# Fitting a helical minibinder to the C-terminal domain of an AMP-binding enzyme

A tryptophan on a surface loop was the most distinctive residue of this binding site, offering a broad ring for a partner to lean against. The target was a bacterial AMP-binding enzyme C-terminal domain-containing protein, and the binder was an 86-residue helical miniprotein. All structures and binding outcomes described here were computed, and none was measured.

Target sequence: MKSFKRTGGENIYPAELEELLVGVPGLAEAVVIGRPDNTWGEVPLVVAVRQAESSTTDEDVLAVFVDRVARFKRPKAVTWVGALPRTAMGKVQKHVLRDDLA

Starting binder sequence: QAASENRFFEENSPMFRHLNRVASESSAILRERGLSSELLRELARALSEFDEARDALFRGEPGSDDRFEDAAPRLVESWRAVRAAQ

Computed backbone of the complex, before any changes:
């Protein structure tokens, strides 16, 4: 019964990284976006909202990917925001984040 | 403008498009200028290793992720050094 994993245009790579962040202590919510990089062209960046009174560090978040994701695929940094921008339908507006954090 | 959120590590991803462009330009430089300087010789070594590491990565060979992680920055750095030395 081993299922075939789908690939391609269904948010496979960002959603895969985001799924590893679900339930991480200290994170209220998080998404992964692409950020330009002079060496790699583009690297994953975590954009996170901190739970109230949390002291979770960038390193705590990035450690989630160790031994689960190959080194070059791991997000390279964490940016903390007060809230994720959303449409009226509740979808995170990643283009707004990319524009604001470029 | 907007980076594709679904393609970080696919062959057509912005990362691979960038790296493959660097490799293609490096190949063209080597065809034109040969191997007369240490910078050009390092570029040739870095390009050869990058091509092999990329192929190993897409074949899923053991250790290919670490090999690629080392190879890609080496290529880009060498390519920049050759271009800057004009």

In the starting model, the binder's first and third helices flanked target W40 and F72, with L57 from its second helix also reaching F72. Binder F8 lay on a neighbouring hydrophobic patch, while binder E5 and D66 formed salt bridges with target K94 and R71, respectively. A script chose the changes, all of them in the binder. Each variant was compared with the parent sequence, meaning the best design up to that point.

## Q1S and F9N

Binder Q1, in a terminal loop, had no lasting contact with the target, whereas F9 in helix 1 rested against target P44, F72 and K73. Replacing them with serine and asparagine was predicted to diminish binding.

S1 remained free, and N9 made only a backbone hydrogen bond to target N11. The binder shifted, bringing its F16 onto target F72 and drawing its F8 away from target L17, V32 and I33. Losing an aromatic ring may have loosened the helix, although the two changes were not tested separately.

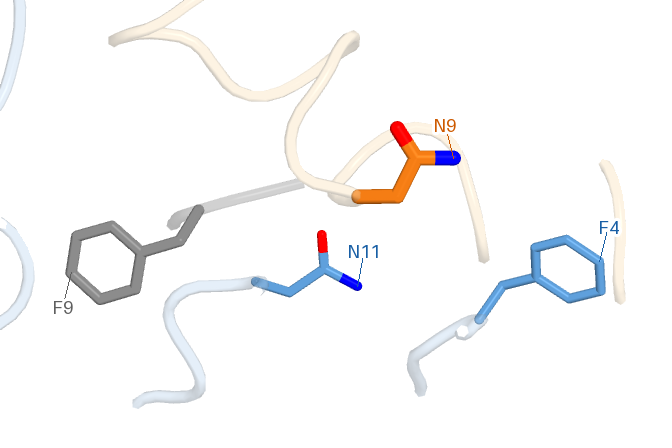
F9N near target F4 and N11, with the old binder laid onto the new pose; in the close-ups, the old side chain is gray, the new one orange and target residues blue. In every panel, a dashed line is a polar contact in that particular model; the text follows the consensus of the predictions, so the two can differ.

## P73R

P73, in binder helix 3, lay against target T39 and W40. With arginine there, the variant scored below the parent sequence.

R73 still reached W40 but lost T39, and it brought a positive charge close to target K76. Binder F68 also parted from W40. Charge repulsion and a poorer fit around the tryptophan were both plausible causes.

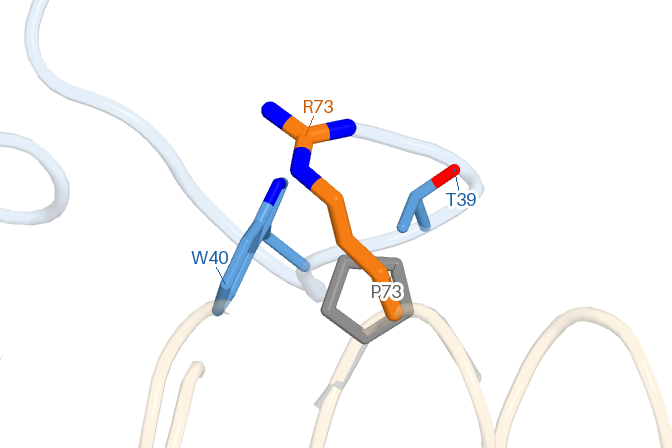
P73R beside target T39 and W40.

## F68M

Binder F68, also in helix 3, touched both target W40 and F72. Methionine left predicted binding essentially unchanged, and the change was not retained.

M68 met the same two rings. Binder D65 gained a salt bridge with target K73, while binder E69 lost touch with W40. A flexible nonpolar side chain could apparently stand in for an aromatic one here.

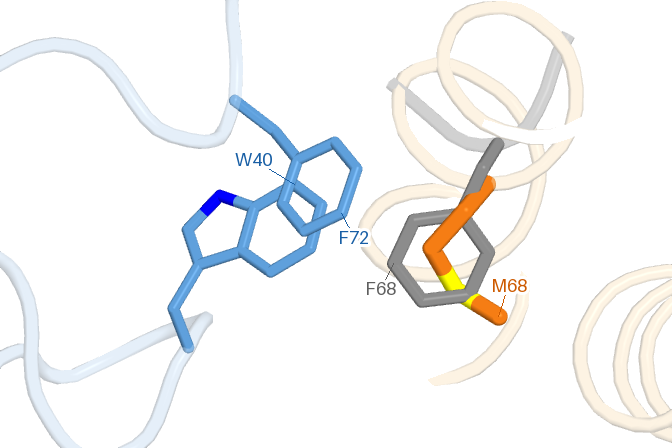
F68M with target W40 and F72.

## F9Q and H18L

Both changes fell in binder helix 1. F9 contacted target P44, F72 and K73, while H18 lay against target W40 and G41 and hydrogen-bonded to the backbone of T39. The double variant was predicted to bind much more weakly.

No reliable arrangement of the complex emerged. Glutamine removed a hydrophobic ring, and leucine could not supply histidine's side-chain hydrogen bond, so either loss could have mattered.

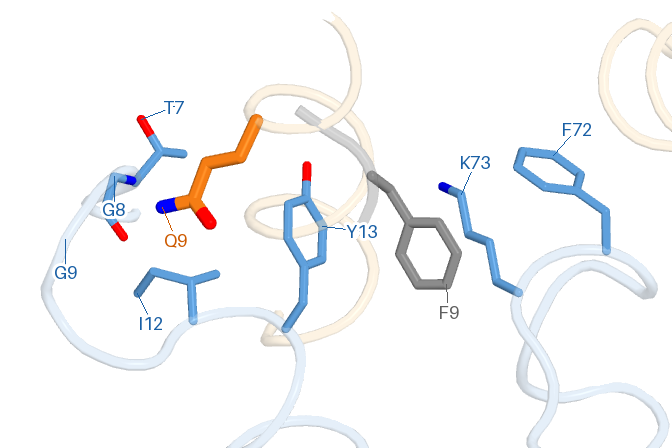
F9Q, with the variant laid onto the earlier design's pose, near target residues including I12, F72 and K73.

## E69A

Binder E69 in helix 3 touched target W40, R71 and F72 and hydrogen-bonded to the F72 backbone. Shortening it to alanine improved predicted binding, and this variant became the parent sequence.

A69 touched only R71, but binder D66 gained a backbone hydrogen bond to that same target arginine. Perhaps holding a carboxylate among aromatic rings, partly stripped of water, had cost more than its hydrogen bond repaid. The smaller, helix-favoring alanine may also have let the helix settle more comfortably.

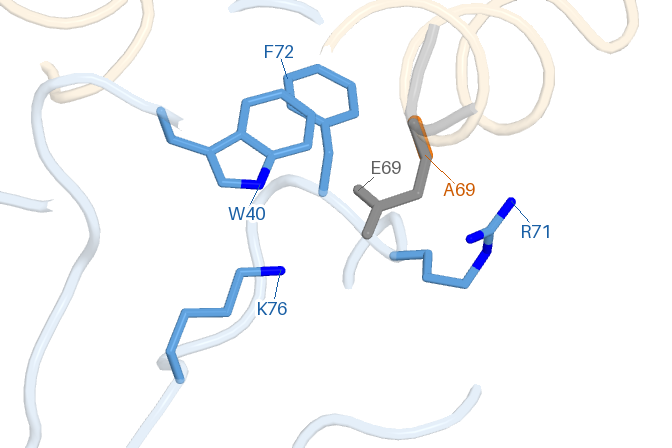
E69A among target W40, R71, F72 and K76.

## F9M, L57I, F68I and P73D

These changes spanned all three binder helices. In the new parent sequence, F9 touched target I12, P44, F72 and K73; L57 touched F72; F68 touched W40 and F72; and P73 touched T39 and W40. Together, the replacements scored far below the parent sequence.

The binder could not be placed with confidence. Isoleucine branches close to the backbone and fills space differently from leucine or phenylalanine, while aspartate brought a charge to a largely nonpolar contact. The aromatic site may have been disturbed from several sides, with no single change identifiable as the cause.

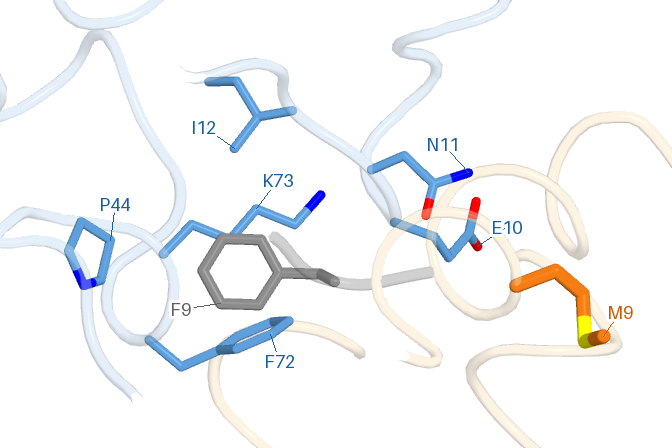
F9M, with the variant laid onto the earlier design's pose, near target residues including I12, P44, F72 and K73.

## N6L, H18L, L19V and F58R

In binder helix 1, N6 grazed target Y13 and P14, H18 engaged the T39–G41 loop, and L19 leaned on W40. Binder F58 in helix 2 only brushed target E10. Predicted binding was sharply reduced when all four were replaced.

Again the model gave no dependable complex. H18L removed a hydrogen-bonding side chain and L19V shortened a neighbour of the tryptophan, which might have weakened the hold on that loop. The other two changes could also have contributed.

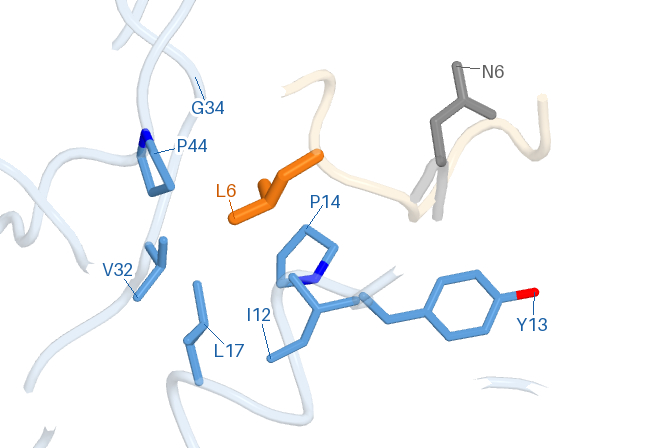
N6L, with the variant laid onto the earlier design's pose, near target residues including Y13 and P14.

## S4D and M15W

Binder S4 made glancing contact with target R98, and M15, further along helix 1, lay against target W40 and F72. This pair of changes was predicted to diminish binding greatly.

D4 found no steady partner. W15 still touched both rings, but binder F8 lost target I12 and L17, including a backbone hydrogen bond with I12, and gained target E42. The bulky tryptophan may have nudged the helix out of place, though its effect could not be separated from that of S4D.

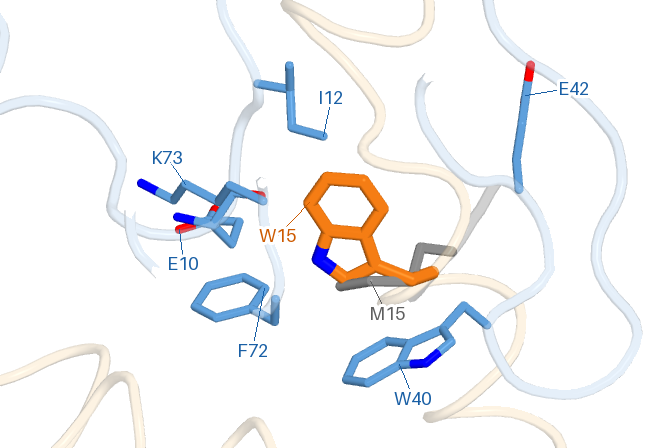
M15W among target residues including W40, E42 and F72.

## F8M, L19V, D70E and V76M

Binder F8 covered target I12, P14, L17, V32, I33, G34 and P44, and its backbone hydrogen-bonded to that of I12. Binder L19 touched target W40. In binder helix 3, D70 formed a salt bridge with target R71, and V76 touched target T39. The combined variant scored well below the parent sequence.

Its position on the target was too uncertain for contacts to be assigned. Each replacement preserved the general character of its residue but altered size or shape, suggesting that similar chemistry alone did not ensure a fit.

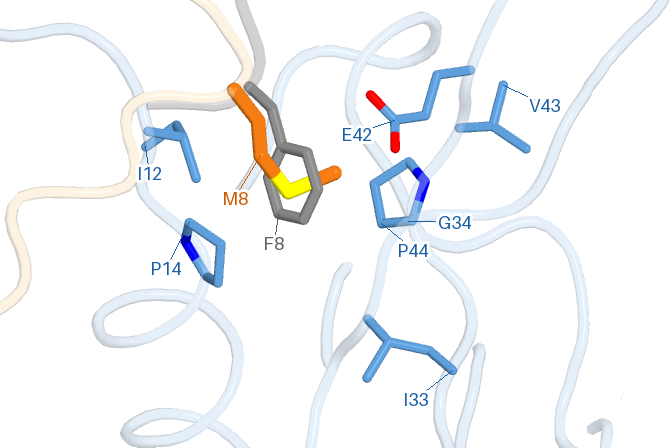
F8M among target residues including I12, P14, I33, G34 and P44.

## R7E and D65L

R7 in binder helix 1 lay along target N11, I12 and Y13 and hydrogen-bonded to Y13. D65 in helix 3 touched target A70 and F72. The binder carrying both changes was predicted to bind far more weakly.

E7 hydrogen-bonded to N11 and Y13 but no longer touched I12, and L65 kept the aspartate's partners. These modest differences did little to explain so large a drop.

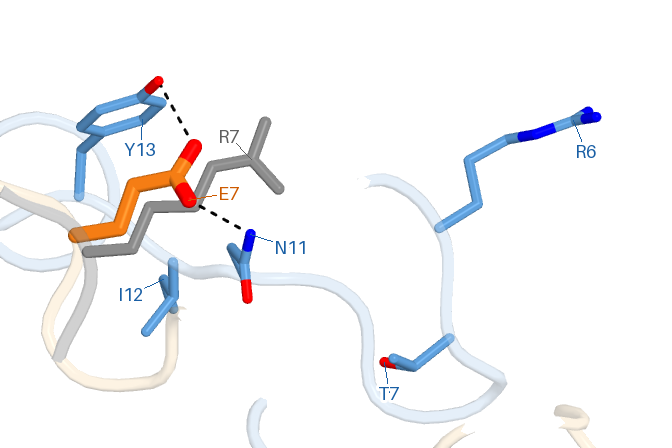
R7E beside target residues including N11, I12 and Y13.

## N12Y

Binder N12 in helix 1 had no persistent target contact. Tyrosine in its place reduced predicted binding.

Y12 found no steady partner either, yet the binder moved. Its F16 reached target E10 and F72, while its R7 lost target Y13 and its F8 lost both side-on contact and the backbone hydrogen bond with target I12. In this sequence, the larger ring seemed to unsettle existing contacts without supplying its own.

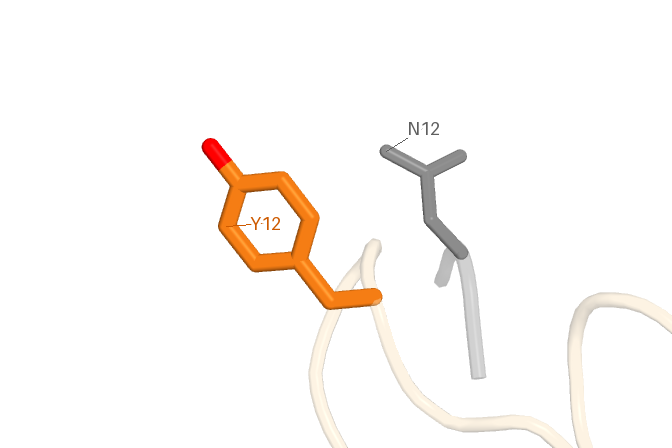
N12Y, with no target residue close enough to be drawn.

## F9M and R80E

Binder F9 rested against target I12, P44, F72 and K73. At the other end of the interface, R80 in helix 3 touched target N38 and hydrogen-bonded to its backbone. The variant scored below the parent sequence.

Neither M9 nor E80 held a steady contact, and binder F8 slipped away from target I12 and L17. As with F9N, replacing F9 coincided with a loosening of its neighbour, although the charge reversal at position 80 could have shared responsibility.

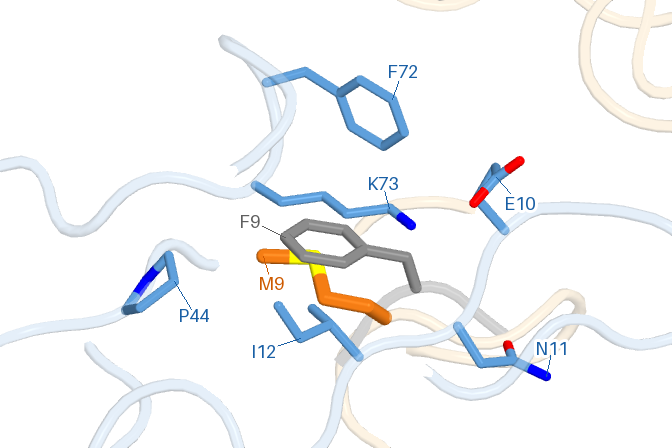
F9M near target residues including I12, P44, F72 and K73.

## D70E

Binder D70 paired with target R71 through a salt bridge. Lengthening it to glutamate was predicted to weaken binding.

E70 kept the bridge, but binder D66 lost both its salt bridge and its backbone hydrogen bond to R71. Elsewhere, binder R7 replaced binder E10 as a hydrogen-bond partner of target N11, and binder F58 reached target G8. The shorter acid probably held the arginine where both aspartates could share it.

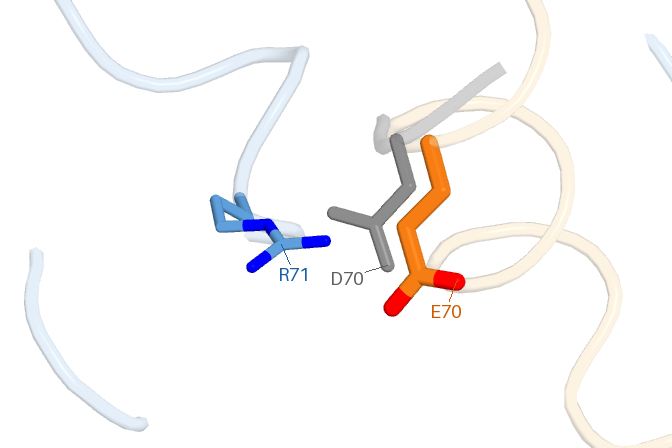
D70E with target R71.

## L57K

L57 in binder helix 2 leaned against target F72. Lysine alone at this position was predicted to diminish binding severely.

No trustworthy binding geometry remained. The likely reason was that a charged group, which prefers water, had replaced part of the hydrophobic surroundings of F72. It may also have disturbed the packing of the binder's own helices.

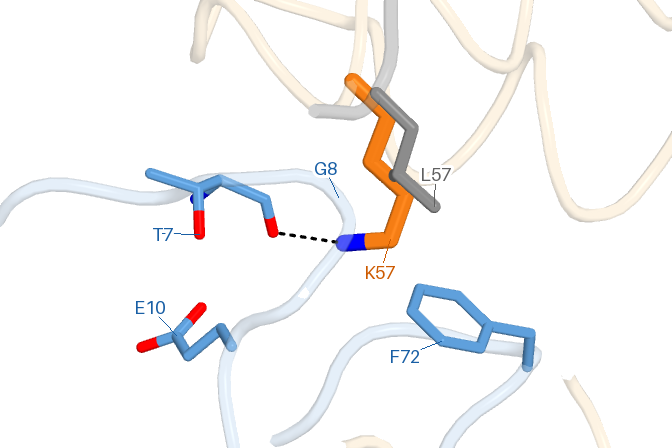
L57K near target T7, G8, E10 and F72.

## S13G and S27A

Neither of these serines in binder helix 1 made steady contact with the target. Changing them together was predicted to boost binding, and both changes entered the parent sequence.

G13 and A27 also stayed clear of the target. Binder R7 gained a hydrogen bond to target N11 as binder E10 lost one, binder F9 reached N11, and binder H18 hydrogen-bonded to the backbone of target N38. The benefit was presumably indirect. Alanine favors a helix and glycine permits flexibility, but neither contribution was isolated.

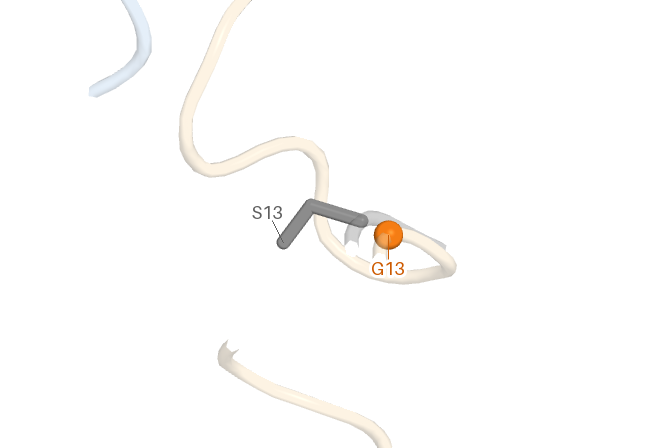
S13G, with no target residue near enough to be shown.

## F8L, N12Y, A72V and R80N

Binder F8 occupied the hydrophobic patch around target I12, P14, L17 and P44, while binder N12 had no steady partner. In helix 3, binder A72 touched target W40, and binder R80 hydrogen-bonded to the backbone of target N38. This variant scored above the parent sequence, and all four changes were kept.

The binder adopted a shifted pose. L8 left the patch and only skimmed target F72 and K73. Y12 now lay against target Y13, P14 and K73 and hydrogen-bonded to the K73 backbone. V72 remained on W40, and N80 had no lasting contact. Binder E11 gained a backbone hydrogen bond to target N11 and contact with target P14, while binder E5 lost target K94 and binder R7 lost target N11.

N12Y had reduced predicted binding on its own in an earlier parent sequence. The smaller residue at position 8 may have allowed helix 1 to move and the tyrosine to engage, but only the combination could be credited.

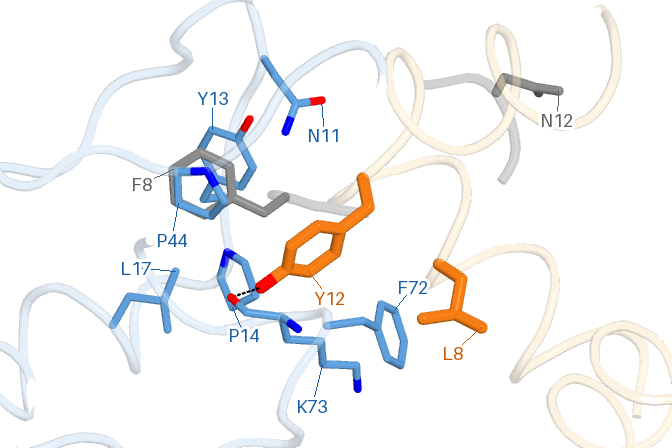
F8L and N12Y, with the old binder laid onto the new pose, near target residues including Y13, P14, F72 and K73.

## The resulting design

The last variant was the best overall, carrying F8L, N12Y, S13G, S27A, E69A, A72V and R80N. It scored far above the starting binder, and its interface was predicted with confidence.

Final binder sequence: QAASENRLFEEYGPMFRHLNRVASESAAILRERGLSSELLRELARALSEFDEARDALFRGEPGSDDRFADAVPRLVESWNAVRAAQ

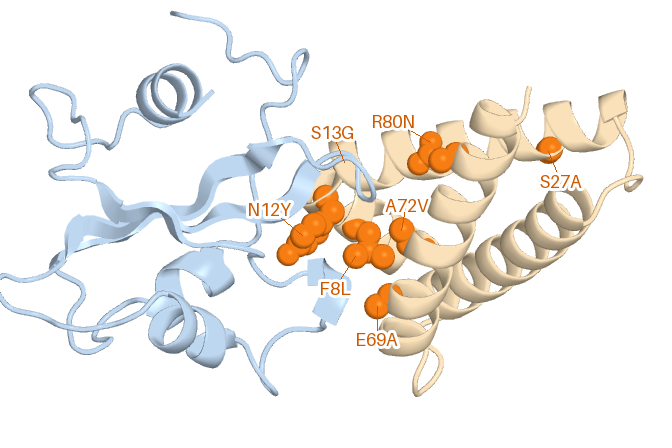
The whole final complex, with the target pale blue, the binder pale orange and side chains that differ from the start shown as orange spheres.

## What the target wanted from a binder

The predictions favored a close, largely nonpolar enclosure of target W40 and F72. Binder M15 and F68 touched both rings, with methionine an acceptable substitute at 68. Binder L19, V72 and P73 lined W40, while F16 and L57 lined F72. Along the target's T39–G41 loop, binder H18 supplied a hydrogen bond and V76 a small hydrophobic contact.

At target R71, the models preferred short acids at binder positions 66 and 70, with a small alanine at 69. Near target Y13, P14 and K73, they favored tyrosine at binder position 12, but only alongside the accompanying changes. Every variant replacing binder F9 scored lower, although none changed it alone and it held no steady contact in the final pose.

The clearest things to avoid, by these predictions, were lysine at binder position 57 beside target F72, arginine at 73 near target K76, and a longer acid at 70. Extra bulk at binder position 15 and the loss of H18 were also suspect, though they were seen only in combination with other changes.